User: What surface does this nanobody cover on its target, a DUF2218 domain-containing protein from Corynebacterium?

Target: MLYSHALVLTQRPARYGKQMAAHFAHKLETSWDGEMGTLLFVGRGKDCDDPRFAYEGTAVVTMTCVEQGLDIVIDAPEELLSRFEGVVVRHLVRFGASEDLAVTFEQKQRAE

Starting nanobody: EVQLVESGGGLVQPGGSLRLSCAASGSLSRIILEAWYRQAPGKGRELVAGILSAGKPVYADSVKGRFTISRDNAKNTLYLQMNSLRPEDTAVYYCAFYDSPSREGLFESYWGQGTLVTVSS

The two are predicted to dock like this:
Amino acid sequence: MLYSHALVLTQRPARYGKQMAAHFAHKLETSWDGEMGTLLFVGRGKDCDDPRFAYEGTAVVTMTCVEQGLDIVIDAPEELLSRFEGVVVRHLVRFGASEDLAVTFEQKQRAE
Amino acid sequence: EVQLVESGGGLVQPGGSLRLSCAASGSLSRIILEAWYRQAPGKGRELVAGILSAGKPVYADSVKGRFTISRDNAKNTLYLQMNSLRPEDTAVYYCAFYDSPSREGLFESYWGQGTLVTVSS
């Protein structure tokens, strides 16, 4: 099973983790404890009127401060991985524009 | 390595109750999410309930008020108390633990084999 991973190189990982959680807090279940946090993207079915939720399944985005920056994992149905990579990239690139923040995801095979 | 073992599934009548357990063994760095998922035939896997960091519980709308997630830290066991069960709760239930790479560790998610819950009159 696949998941998406990015290591976002920055001297300010906690700033961006907090900012991501705060940005989505009014639409999603989120958490941030200063070093790690989660965004829960819960689909409301393909017939949902709001296209932001018009999918099946759940994407779990984890964000963790590590020595080199912000470690991000997306665990979601395989067909949704690219969609939520795009969501994360778009928001972090915008939030980190002043330092030209780069976000590159790699899809990895989960150990069986 | 971490292993998760679910138990407590079974056949129950509508309106009944079941308590699922997920016993975790092994070394964990730092848990970022503990969750119960379920998958009914022909459907995708859906989040039922979870405990976020700092102990915040979250629930799917379809189970709010009927299901309660909890953890016993001494036993390293995650529970799902399911009350007022309905036929649409019929599914295989999985527990999942998301471990955070705190420093040089690798991301890991751990999944149980699942426990079947059947709600039938």
């Amino acid at each position: 099973m696949l998941y998406s991973h990015a290591l976002v190189l920055t001297q300010r990982p906690a700033r961006y983790g907090k900012q991501m959680a705060a940005h989505f807090a009014h639409k999603l279940e989120t958490s941030w404890d200063g070093e790690m946090g989660t965004l829960l993207f819960v689909g409301r079915g393909k017939d949902c009127d709001d296209p932001r939720f018009a999918y099946e399944g759940t994407a779990v985005v984890t964000m963790t401060c590590v020595e080199q920056g912000l470690d991000i994992v997306i665990d979601a149905p395989e067909e949704l991985l690219s969609r939520f990579e795009g969501v994360v990239v778009r928001h972090l690139v915008r939030f980190g524009a002043s330092e030209d923040l780069a976000v590159t995801f790699e899809q990895k095979q989960r150990a069986e | 390595e971490v292993q998760l073992v679910e138990s407590g599934g079974g056949l129950v009548q509508p309106g009944g109750s079941l308590r699922l357990s997920c016993a975790a063994s092994g070394s964990l760095s730092r848990i970022i999410l503990e969750a119960w998922y379920r998958q009914a035939p022909g459907k995708g896997r859906e989040l039922v309930a979870g405990i976020l960091s700092a102990g915040k519980p979250v629930y799917a709308d379809s189970v709010k008020g009927r299901f309660t997630i909890s953890r016993d830290n001494a036993k390293n066991t995650l529970y799902l108390q399911m009350n007022s069960l309905r036929p649409e709760d019929t599914a295989v239930y999985y527990c999942a633990f998301y471990d955070s790479p705190s420093r040089e560790g690798l991301f890991e998610s751990y999944w149980g084999q699942g426990t079947l819950v059947t709600v039938s009159s």

Model: It covers a face made mostly of strands, with nonpolar side chains such as M36, V60 and V73 among threonines and charged residues. Numbering is sequential along each chain, not an antibody scheme. All structures and outcomes here are model predictions, untested by experiment. Each mutant is compared with the baseline, the best design so far.

User: Is the F107H mutant predicted to bind more tightly or more loosely than the baseline?

Model: More loosely. In CDR3, F107 rests against the target's Y3 and V73. Histidine keeps only V73, and its polar ring probably suits this patch less well.

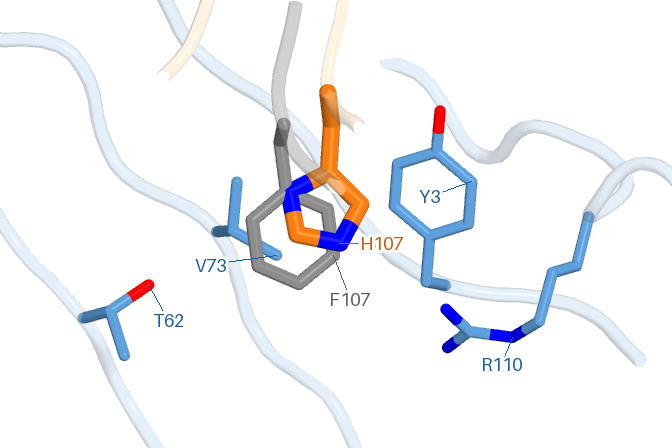
F107H beside target Y3, T62, V73 and R110, with the old side chain gray, the new one orange and target residues blue. In every panel, a dashed line is a polar contact in that particular model; the discussion ignores those that don't recur across predictions.

User: What happens to binding with P101N?

Model: It is predicted to weaken. This CDR3 proline lies against the target's T64 and D71, while asparagine finds no lasting partner. The binder's F107 also leaves target Y3, so proline's rigid ring may help shape the loop.

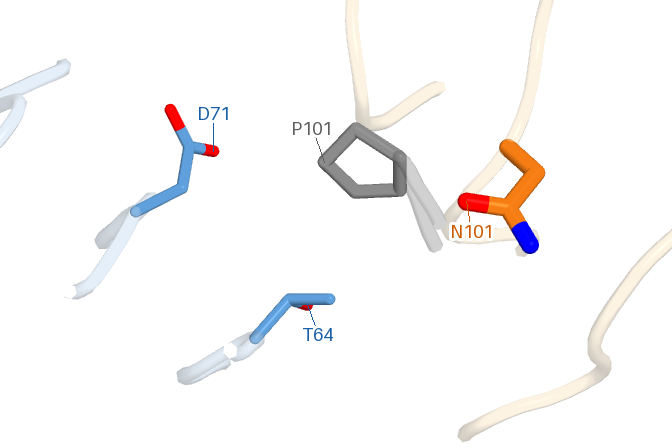
P101N with target T64 and D71.

User: Does L52I improve recognition?

Model: No, predicted recognition worsens. L52 in CDR2 nestles against the target's S31, T38 and L40. Isoleucine is equally greasy but branches nearer the backbone, so shape may matter, though the mutant cannot be placed reliably enough to tell.

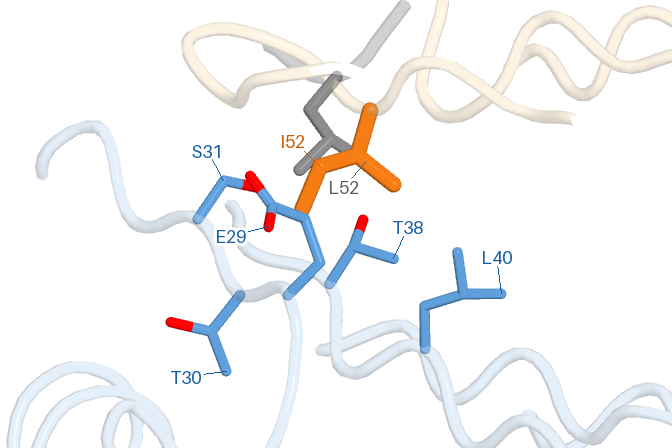
L52I with target E29, T30, S31, T38 and L40.

User: Is binding diminished in Y98V/P101R?

Model: Yes, greatly, in the model. CDR3's Y98 touches the target's V60 and hydrogen-bonds to its D75. Valine lacks that reach and the hydroxyl, while arginine replaces the proline ring. The binding geometry is uncertain, and neither edit can be blamed alone.

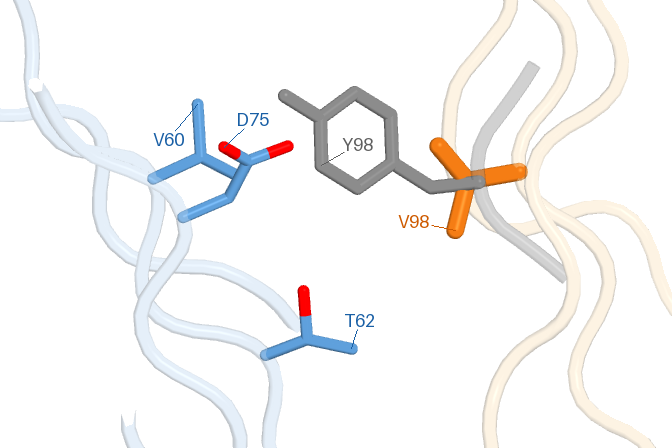
Y98V with target V60, T62 and D75.

User: Is S109D tighter or looser?

Model: Looser, by prediction. CDR3's S109 hydrogen-bonds to the target's R110, and aspartate makes that a salt bridge. Elsewhere, binder R45 gains target M1, while binder Y98 loses target V60. That loss, or the acid's closeness to target D75, may outweigh the new charge pair.

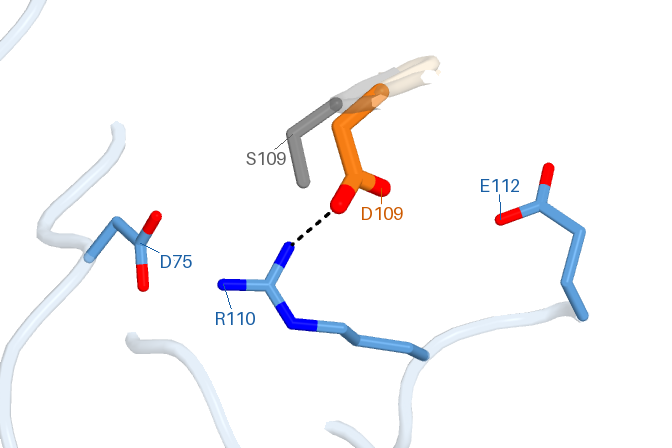
S109D with target D75, R110 and E112.

User: What if we go with V58F/P101R?

Model: Modelled binding gets weaker. V58 in CDR2 leans on the target's E29, and phenylalanine needs more room. The proline against target T64 and D71 goes too. With no dependable structure, the two effects cannot be separated.

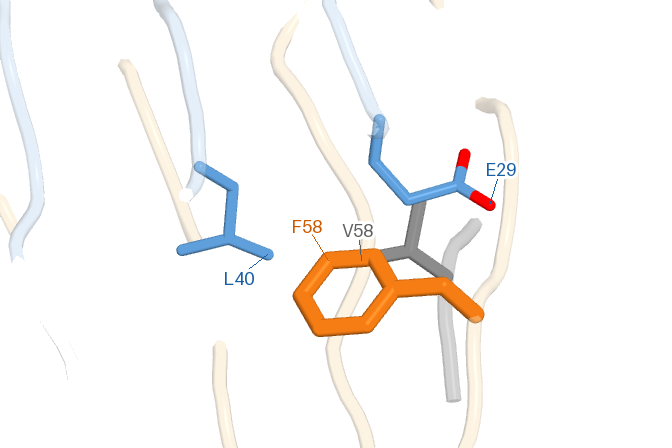
V58F with target E29 and L40.

User: Does S109G give better recognition?

Model: No, it is predicted to be much worse. Glycine removes the hydroxyl beside the target's R110 and makes the backbone more flexible. Either could matter, but the mutant's placement is unclear.

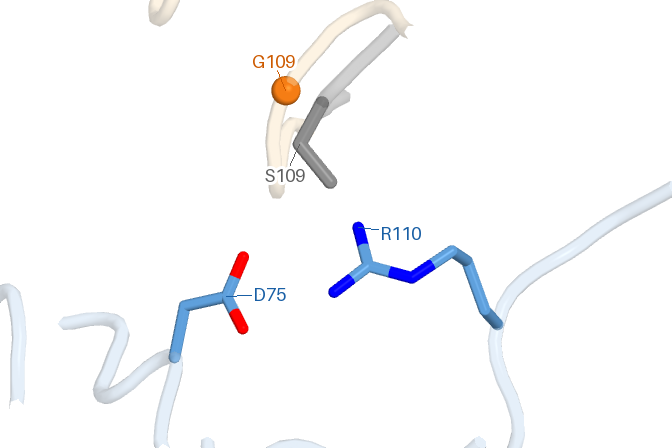
S109G with target D75 and R110.

User: Does L52V/R103F reduce binding?

Model: Yes, the predicted drop is large. Valine shortens the side chain facing the target's S31, T38 and L40, while R103 in CDR3 has no stable contact to lose at this stage. No trustworthy arrangement emerges, and this mutant cannot apportion the loss.

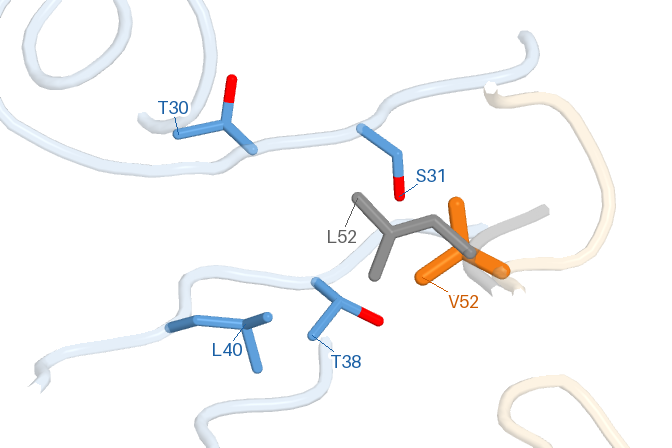
L52V, with the mutant laid onto the earlier design's pose, near target T30, S31, T38 and L40.

User: Does Y98W/P101Y bind more tightly or more loosely?

Model: Far more loosely, the model says. Tryptophan lacks the hydroxyl that tyrosine offers the target's D75, and both new side chains are bulkier. Crowding is plausible, but there is no reliable structure to show it or single out either edit.

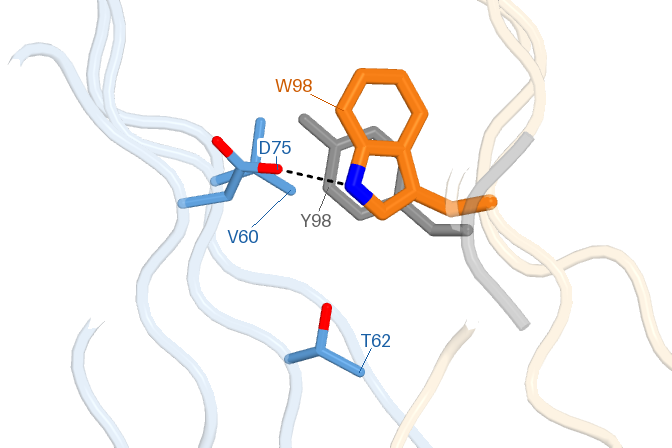
Y98W with target V60, T62 and D75.

User: What does F107D do to binding?

Model: It weakens it sharply in the prediction. A small acid replaces the ring against the target's Y3 and V73. Its position is uncertain, but shedding water to sit on a nonpolar patch would be costly.

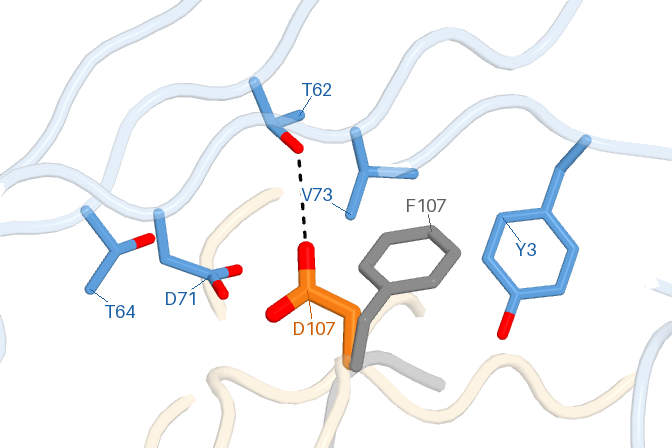
F107D with target Y3, T62, T64, D71 and V73.

User: Does I32A improve recognition?

Model: Yes, predicted recognition improves greatly, and this becomes the baseline. In CDR1, I32 presses on the target's M36, G37 and T62, whereas alanine keeps only M36. The binder's L47 now reaches target L40, F107 reaches T62, and S109 hydrogen-bonds to D75. In exchange, its L52 leaves target L40, P101 leaves T64, and Y98 loses its hydrogen bond to D75. Less bulk may let the nanobody settle more comfortably, though the contacts alone don't explain so large a gain.

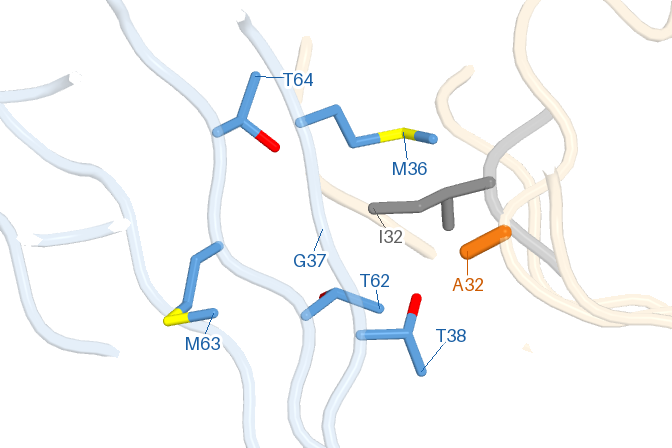
I32A with target M36, G37, T38, T62, M63 and T64.

User: With I32A carried forward, is binding diminished by F107R?

Model: Yes, heavily, as modelled. F107 now sits on the target's T62 and V73. Arginine abandons both for target A111, hydrogen-bonding to its backbone, and the nanobody shifts. Binder P101 gains target T64 and D71, and binder E108 gains Y3, but binder R30 loses a salt bridge to target D33. Charge again seems ill suited to this patch.

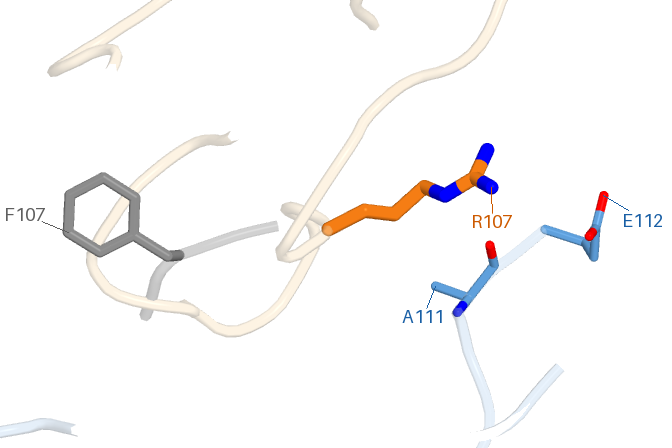
F107R, with the old binder laid onto the new pose, near target A111 and E112.

User: Is L52V on its own tighter or looser than this baseline?

Model: Much looser, by prediction. Leucine here meets the target's E29, T30 and T38, and valine adds S31 and L40. However, binder K56 trades its salt bridge with target E29 for a backbone hydrogen bond. Binder L47 and F107 lose target L40 and T62 respectively, though binder L33 gains L40. The shorter side chain may draw CDR2 inward at its neighbours' expense.

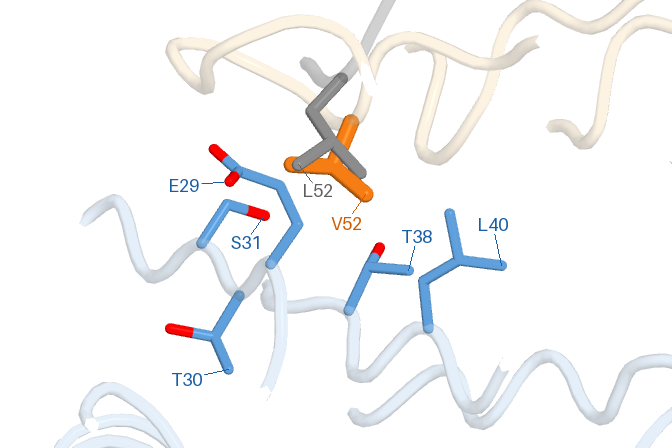
L52V with target E29, T30, S31, T38 and L40.

User: What happens with L52Q?

Model: Predicted binding gets much weaker. Glutamine puts a polar amide where leucine meets the target's E29, T30 and T38, and no convincing pose results. Since isoleucine and valine also fare worse, the site seems to want both leucine's shape and its nonpolar character.

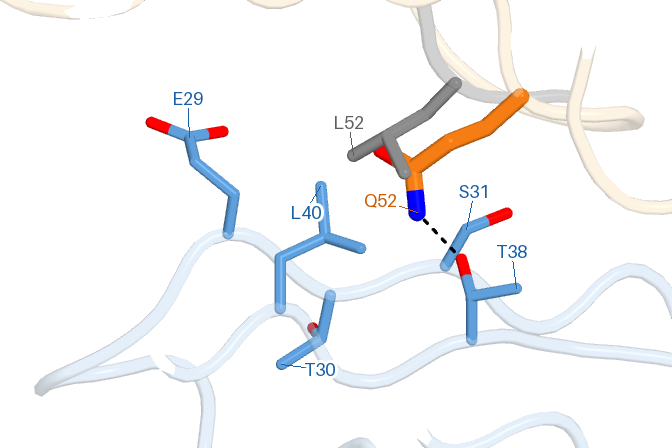
L52Q with target E29, T30, S31, T38 and L40.

User: Does A54D/F107V confer better recognition?

Model: Yes, much better in the model, so both edits join the baseline. A54 in CDR2 has no persistent contact, and aspartate only grazes the target's S31. V107 keeps target T62, gives up V73 and forms a backbone hydrogen bond with R110. Around it, binder L106 gains target Y3, E104 hydrogen-bonds to the backbone of target E67, and E108 forms a salt bridge with R110, while S109 loses its bond to D75. A smaller nonpolar residue may let CDR3 repack, but neither edit is tried alone, so the credit belongs to the pair.

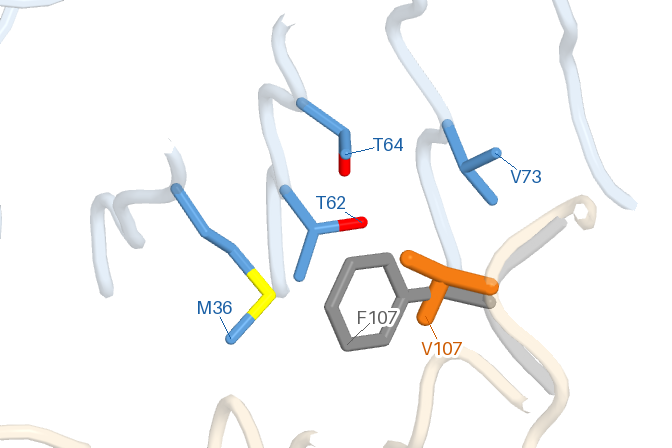
F107V with target M36, T62, T64 and V73.

User: Is binding diminished when L106R is added?

Model: Yes, the computed loss is large. L106 in CDR3 covers the target's Y3, H5 and V73, while arginine holds on to nothing. Binder S109 regains target D75, but binder L52 loses target E29, R103 loses a salt bridge to E35, and E104 loses its bond to E67. Leucine probably anchors the loop in a way that a flexible, charged side chain cannot.

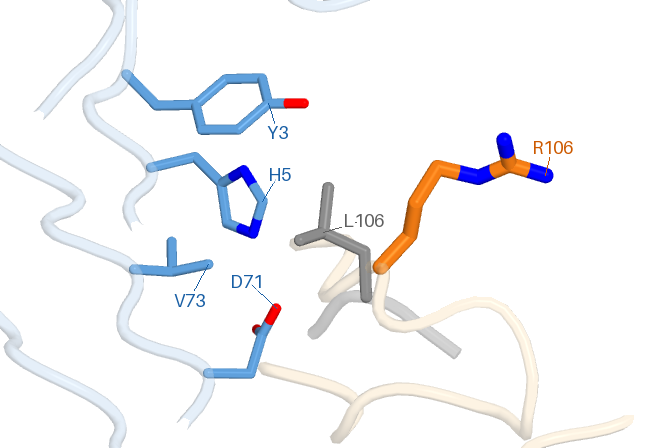
L106R with target Y3, H5, D71 and V73.

User: Which design is best overall?

Model: I32A/A54D/F107V, predicted to bind far better than the start, with a confidently modelled interface.

Final nanobody: EVQLVESGGGLVQPGGSLRLSCAASGSLSRIALEAWYRQAPGKGRELVAGILSDGKPVYADSVKGRFTISRDNAKNTLYLQMNSLRPEDTAVYYCAFYDSPSREGLVESYWGQGTLVTVSS

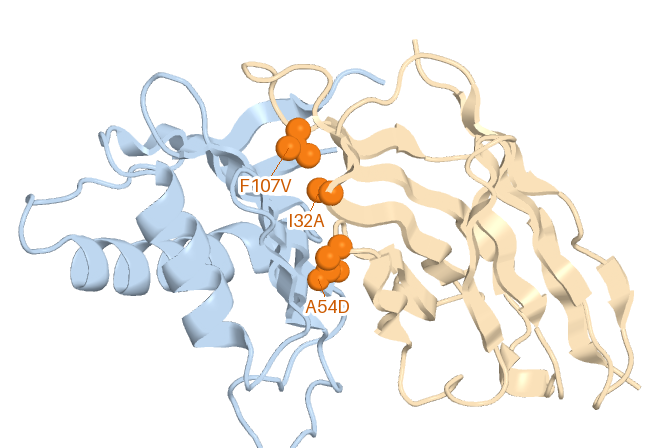
The final complex, with the target pale blue, the binder pale orange and side chains that differ from the start as orange spheres.

User: So what does this target want from a binder?

Model: The predictions favor well-fitted nonpolar side chains across the strands. On the binder, that means leucine at 106 over target Y3, H5 and V73, leucine at 52 by T38 and L40, and a small alanine at 32 against M36. Position 107, on target T62, does best as valine, seen only alongside D54. Binder L33 and Y98 cover target V60, and proline remains the preferred residue at 101.

Polar contacts complete the modelled interface. Binder R30 and R103 pair with target E35, K56 with E29, and E108 with R110, while binder S53 and S109 hydrogen-bond to target S31 and R110. Of these, the clearest evidence is for keeping serine at 109.

The predictions argue against arginine at 106, polar or charged residues at 107, isoleucine, valine or glutamine at 52, and aspartate or glycine at 109. They also caution against assuming that more bulk or another salt bridge helps, since an edit can rearrange contacts well beyond its own position.